# Side-chain replacements in a nanobody against a HesB/YadR/YfhF-family protein

The target was a bacterial protein of the HesB/YadR/YfhF family.

Target sequence: MIITDEAKKILEEAFVSNDCDCLKATLQKSCCGTSLVFYLGKLEDGDEPVSINGISVLMEDDVRKRAESVTITVENGELAIHDDASSGCC

Its site combined a helical stretch from Glu6 to Asn18, a strand from Leu36 to Leu40, and the strands and turn from Val74 to Ile81.

Starting nanobody: EVQLLESGGGEVQPGGSLRLSCAASGFTDGYSYDSWYRQAPGKQREWVSYILQSGTTHYAESVKGRFTISRDNAKNTLYLQMSSLRAEDTAVYYCAKFTVSLELSVGGRLPAVWGQGTLVTVKP

Numbering ran sequentially along each chain, without an antibody scheme. The binder's CDR2 loop met the helix, CDR1 and the framework met the turn, and CDR3 paired with the strands. All structures came from modelling, and their effects on binding were computed rather than measured. Each trial altered the current lead, initially the starting nanobody.

1. Tyr50Leu and Leu102Tyr changed a CDR2 tyrosine that hydrogen-bonded to target Glu6 and a CDR3 leucine resting against target Asn18 and Leu40. Computed binding fell sharply, and the current lead stayed. No reliable pose emerged, although leucine at 50 necessarily lacked tyrosine's hydrogen-bonding hydroxyl.

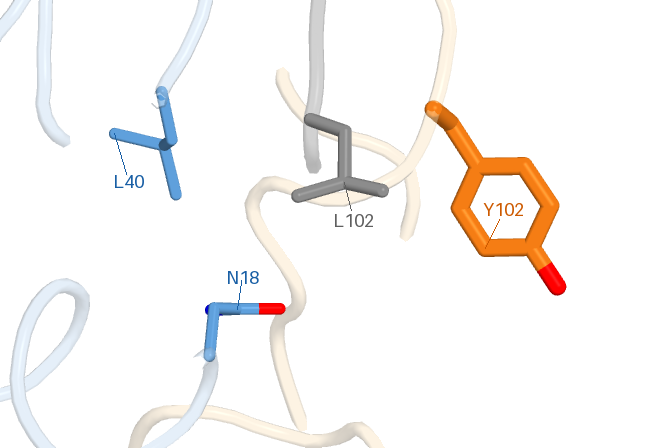
Leu102Tyr is overlaid on the earlier pose, with the old side chain gray, the new one orange, and target Asn18 and Leu40 blue. Only one of the repeated predictions is pictured each time, with dashes for its possible hydrogen bonds; the text follows the consensus of the predictions, so the two can differ.

2. Ser54Asn lengthened a CDR2 residue hydrogen-bonded to target Glu13, while Leu102Ile reshaped the side chain beside target Leu40. The variant was predicted to bind much more weakly and was dropped. It could not be placed reliably, leaving the cost of these modest changes unexplained.

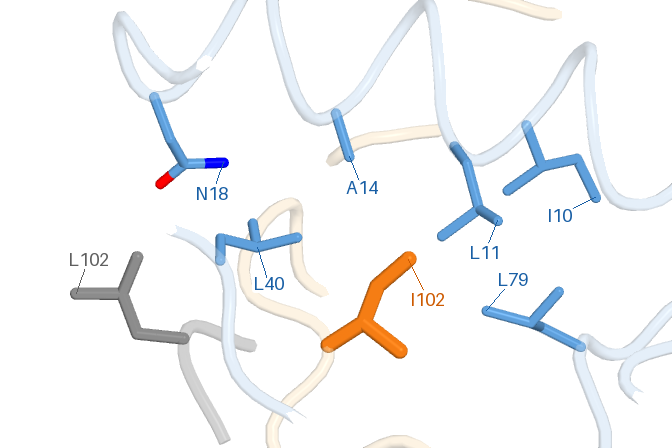
Leu102Ile is superimposed on the earlier pose near target Ala14, Asn18 and Leu40.

3. Tyr50Glu replaced the ring contacting target Glu6 and Gly77, and Ser105Phe enlarged a CDR3 residue grazing target Leu36, Val37 and Ile81. The calculation strongly disfavored the pair, which was discarded. Repulsion from target Glu6 was plausible, but no dependable structure showed it.

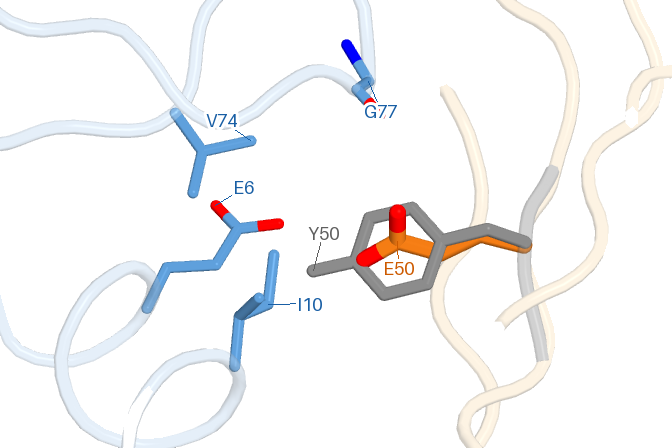
Tyr50Glu is laid onto the earlier pose beside target Glu6, Ile10, Val74 and Gly77.

4. His58Tyr in CDR2 and Ser101Pro in CDR3 altered peripheral residues, the first brushing target Glu6 and Lys9, the second target Leu40. Computed binding rose greatly, and this became the current lead. Both contacts remained light, while binder Tyr33 gained packing against target Ile10. Proline restricts the backbone and may have steadied CDR3, but neither replacement was tested alone.

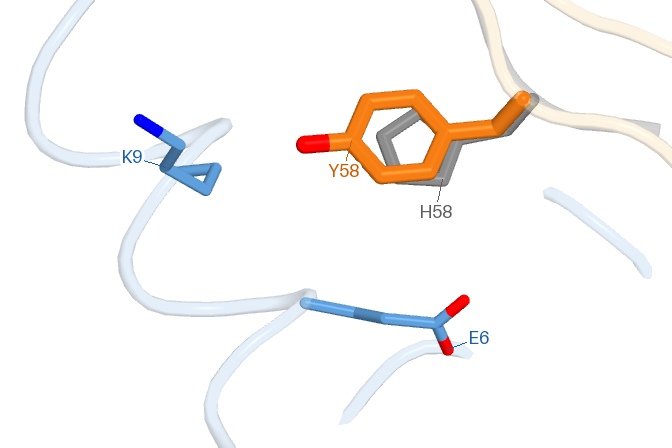
His58Tyr appears beside target Glu6 and Lys9.

5. Tyr33Ser removed a CDR1 ring that lay against target Ile10 and hydrogen-bonded to the Gly77 backbone, while Pro101Thr changed the proline near target Leu40. Expected to be a far weaker binder, the variant was set aside. Its pose was uncertain; lost aromatic reach or a looser loop could have contributed.

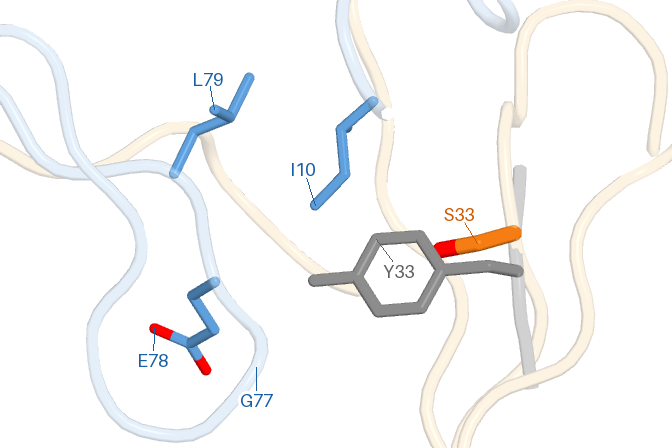
Tyr33Ser is shown with target Ile10, Gly77, Glu78 and Leu79.

6. Tyr33Val changed the same ring, and Glu103Ile replaced a CDR3 residue lying on target Val37 and Tyr39. Predicted binding was much weaker, so neither was kept. No trustworthy pose resulted. Valine, like serine, probably could not span the distance to the target backbone.

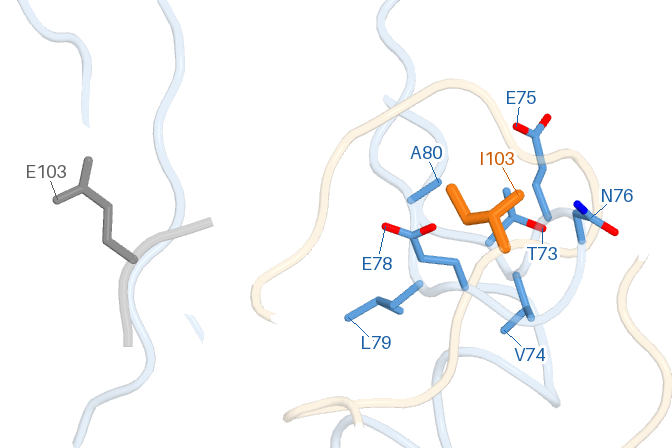
Glu103Ile is overlaid on the earlier pose, with target Val74, Asn76, Glu78 and Leu79 drawn.

7. Leu52Arg and Gln53Arg altered two CDR2 residues that met target Glu13, through packing and a backbone hydrogen bond respectively. Computed binding dropped steeply, and the current lead stood. The complex could not be modelled confidently. Two bulky arginines may have crowded the helix despite complementing the glutamate's charge.

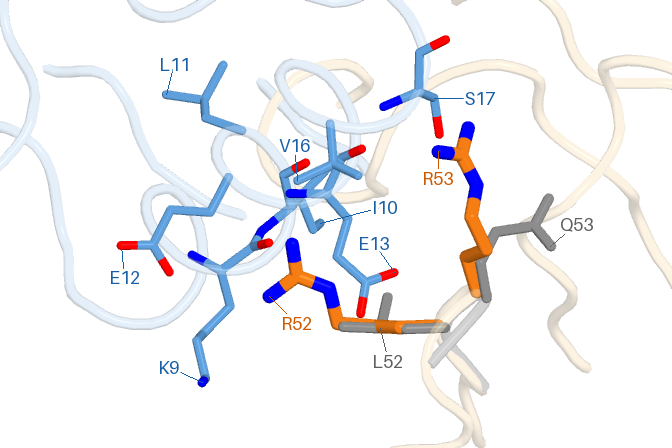
Leu52Arg and Gln53Arg are placed on the earlier pose near target Lys9, Glu13 and Ser17.

8. Phe98Asn and Leu102Val shrank CDR3 side chains, the first touching target Glu78, the second target Asn18 and Leu40. The pair was heavily disfavored by the calculation and left behind. Without a reliable pose, lost ring packing at 98 remained only a possible cause.

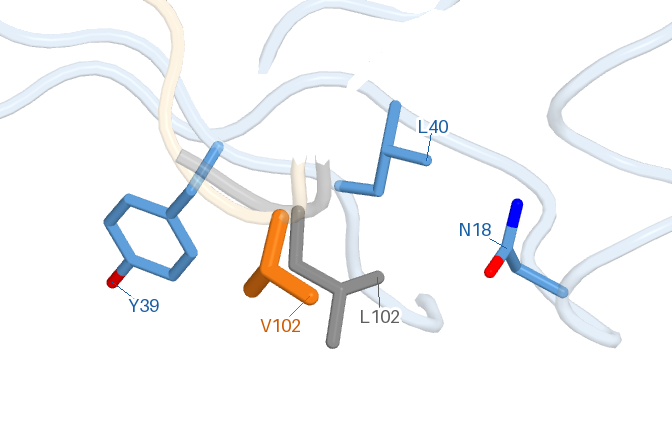
Leu102Val is drawn with target Asn18, Tyr39 and Leu40.

9. Leu52Asp and Ser54Arg put charges where the binder had packed against and hydrogen-bonded to target Glu13. This variant was predicted to bind far more weakly and was not retained. Its placement was unresolved, but together with trial 7 it suggested that charge suited position 52 poorly.

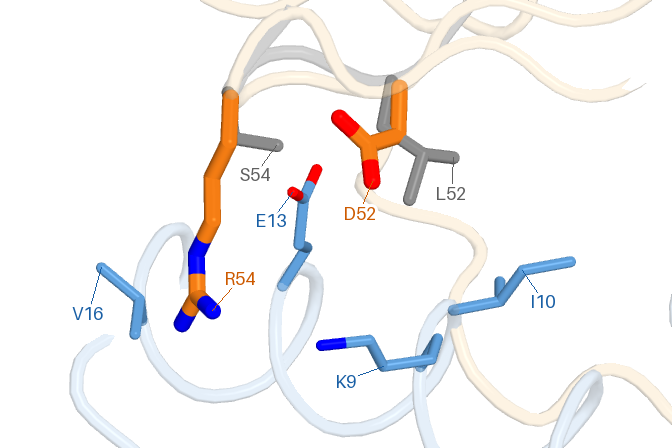
Leu52Asp and Ser54Arg are overlaid on the earlier pose near target Lys9, Ile10 and Glu13.

10. Phe98His exchanged the ring against target Glu78, and Leu102Arg replaced the leucine against target Asn18 and Leu40. Predicted to bind more tightly, the variant became the current lead. His98 preserved the packing, while Arg102 kept the backbone pairing with Leu40 and hydrogen-bonded to Asn18. Binder Tyr31 gained contacts with target Glu13 and Ala14, although binder Leu110 lost its hydrogen bond to Glu78. Fuller engagement of the helix may have outweighed that loss.

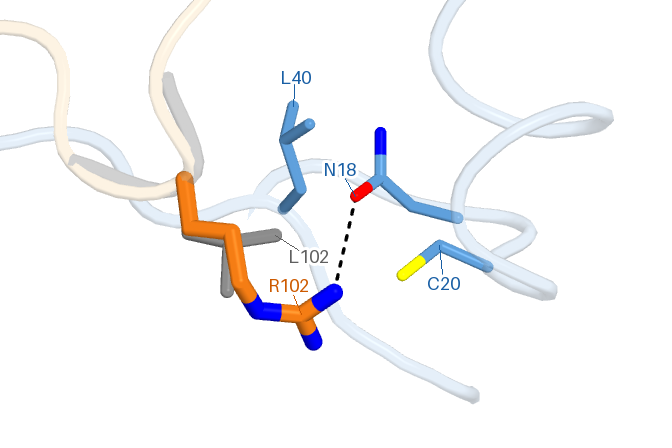
Leu102Arg appears with target Asn18, Cys20 and Leu40.

11. Leu104Phe and Val106Leu enlarged two CDR3 residues that both leaned on target Ile81. Computed binding went down, and both were discarded. Phe104 added packing with target Leu23 and Phe38, and Leu106 reached target Val70, but binder Tyr50 lost contact with target Ile10. The extra bulk may have shifted the fit elsewhere.

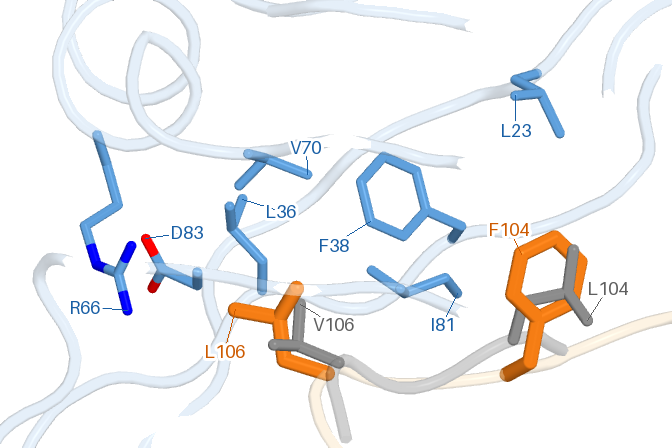
Val106Leu and Leu104Phe are shown among target Leu23, Phe38, Val70 and Ile81.

12. Gln53Ser shortened a residue whose backbone bonded to target Glu13, and Arg102Leu removed the arginine bonded to target Asn18. The result was expected to be a much weaker binder, leaving the current lead unchanged. Ser53 hydrogen-bonded to Glu13 and Leu102 resumed its packing, but binder Tyr31 lost its contacts with target Glu13 and Ala14. This mirrored trial 10, suggesting that arginine helped, though without isolating it.

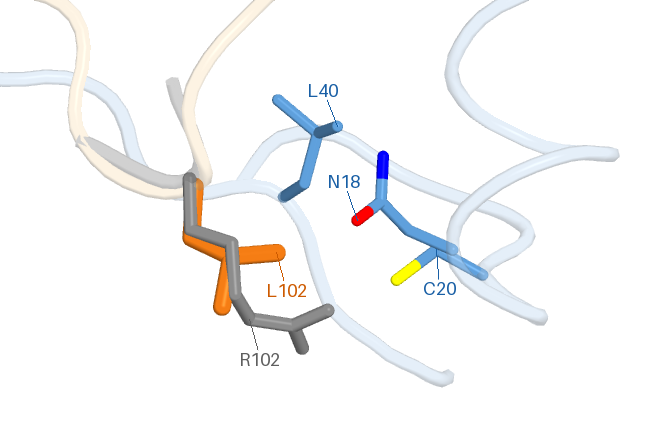
Arg102Leu is pictured beside target Asn18, Cys20 and Leu40.

13. Tyr31Gln replaced the CDR1 ring covering target Glu13, Ala14 and Ser17, while Val100Met extended a CDR3 residue touching Ala14. The calculation strongly disfavored them, and neither was kept. Met100 reached target Leu40 and Leu79, but Gln31 made only a backbone hydrogen bond to Ser17, and binder Tyr33, Leu52 and Arg102 lost contacts. Poorer coverage of the helix was a likely cost.

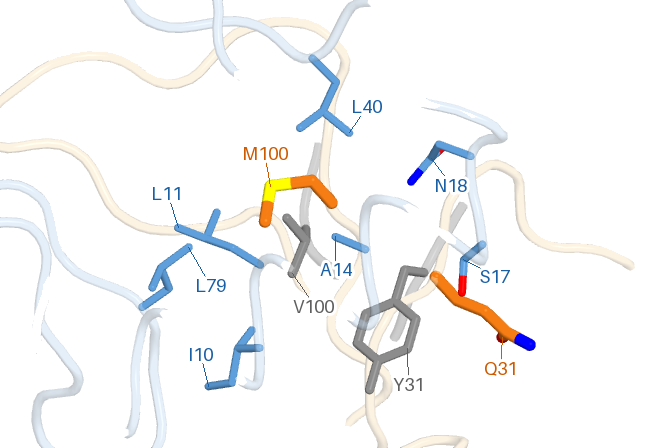
Val100Met and Tyr31Gln appear with target Ala14, Ser17, Leu40 and Leu79.

14. His98Phe restored the phenyl ring against target Glu78, and Ser105Pro replaced the serine skimming target Leu36, Val37 and Ile81. Computed binding went up, making this the current lead. Pro105 only grazed Ile81, yet binder Leu104 and Val106 gained packing against target Phe38, as did binder Tyr50 against target Glu6. Arg102 lost its bond to target Asn18. Proline may have settled its neighbors against the strand, though phenylalanine could also have contributed.

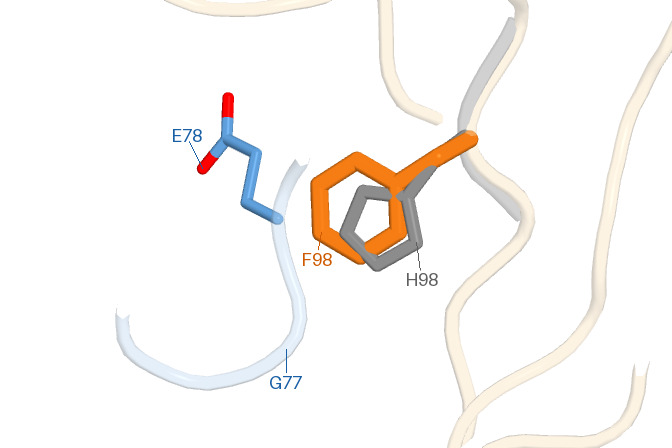
His98Phe is drawn next to target Gly77 and Glu78.

15. Phe98Arg and Pro105Tyr replaced the ring on target Glu78 and the proline near target Ile81. The variant was predicted to bind more weakly and was dropped. Arg98 formed a salt bridge with Glu78 and Tyr105 met target Val37, but binder Tyr33 and Val100 lost contacts with target Leu79. The charge pair perhaps could not repay those losses or a more flexible loop.

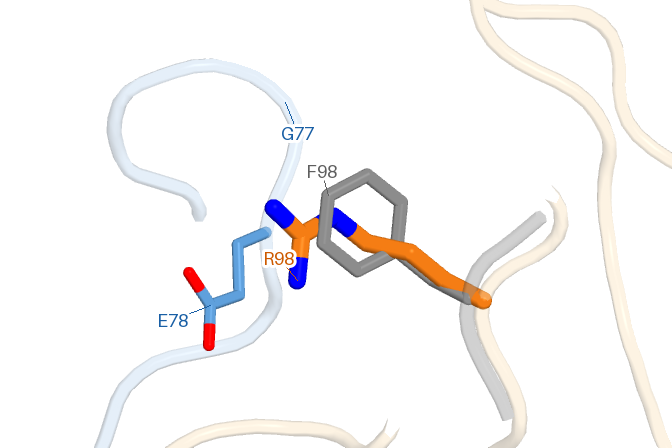
Phe98Arg is shown by target Gly77 and Glu78.

16. Tyr33Pro removed the side chain bonded to the backbone of target Gly77 and Leu79, and Tyr50Phe removed the hydroxyl from the ring bonded to target Glu6. Computed binding plunged, so the current lead remained. No credible pose emerged, but both replacements sacrificed hydrogen-bonding groups, and proline may also have distorted CDR1.

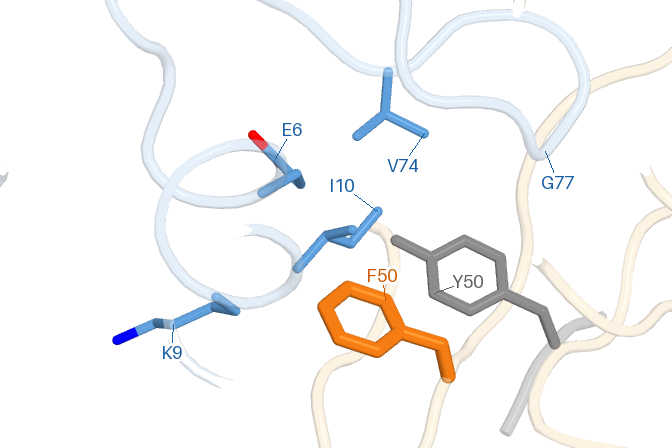
Tyr50Phe appears among target Glu6, Ile10, Val74 and Gly77.

17. Arg102Pro changed the residue paired with the backbone of target Leu40, and Glu103Arg reversed the charge lying on target Val37 and Tyr39. Predicted binding was about the same, and the current lead was retained. The backbone pairing and packing survived, and Arg103 added a hydrogen bond to target Gln28. Those preserved contacts may have mattered more than side-chain identity, unless opposing effects cancelled.

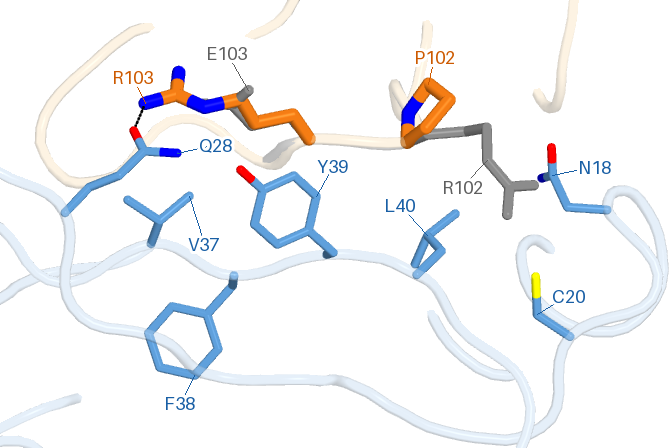
Glu103Arg and Arg102Pro are drawn with target Gln28, Val37, Tyr39 and Leu40.

18. Tyr58Lys replaced a ring touching target Glu6, and Glu103Tyr changed the residue against target Val37 and Tyr39. Computed binding hardly moved, and neither was carried forward. Both new side chains kept those contacts, although binder Tyr50 and Leu52 lost some packing. Positions 58 and 103 thus appeared fairly tolerant.

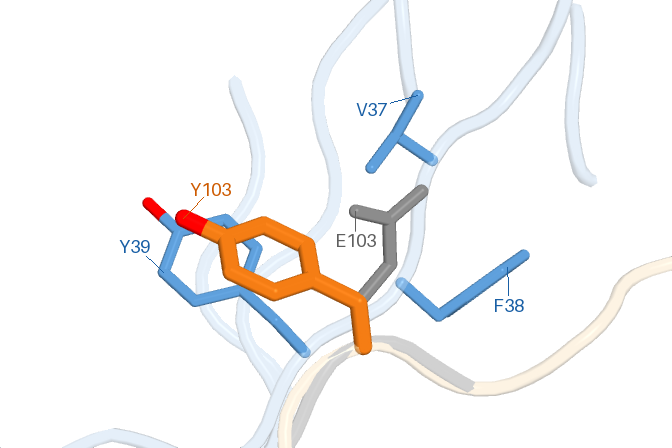
Glu103Tyr is pictured with target Val37, Phe38 and Tyr39.

The best design overall came from trial 14 and was predicted to bind far more tightly than the start. It carried His58Tyr, Ser101Pro, Leu102Arg and Ser105Pro, and its interface was modelled with confidence.

Final nanobody: EVQLLESGGGEVQPGGSLRLSCAASGFTDGYSYDSWYRQAPGKQREWVSYILQSGTTYYAESVKGRFTISRDNAKNTLYLQMSSLRAEDTAVYYCAKFTVPRELPVGGRLPAVWGQGTLVTVKP

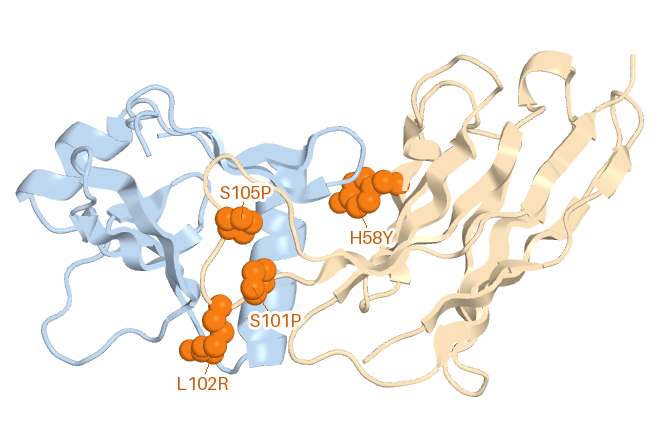
The final complex shows the target in pale blue, the binder in pale orange, and side chains differing from the start as orange spheres.

Because replacements came in pairs, preferences at single positions remained inferences. Against the target's helix and turn, the predictions favored binder tyrosines at 31, 33 and 50, each combining ring packing with hydrogen bonding. Beside target Glu13, they favored a nonpolar Leu52 and a small, polar Ser54.

In CDR3, the favored design paired its backbone at 102, 104 and 107 with target Leu40, Phe38 and Ile81. It placed moderately sized hydrophobic residues at 100, 104 and 106, prolines at 101 and 105, and Phe98, Arg109 and Leu110 around target Glu78. Position 102 suited arginine and apparently tolerated proline, while 103 accepted several long side chains.

The predictions argued against stripping the three tyrosines, charging positions 52 to 54, or enlarging 104 and 106 together. Added packing or a new salt bridge did not ensure tighter computed binding when contacts elsewhere were lost.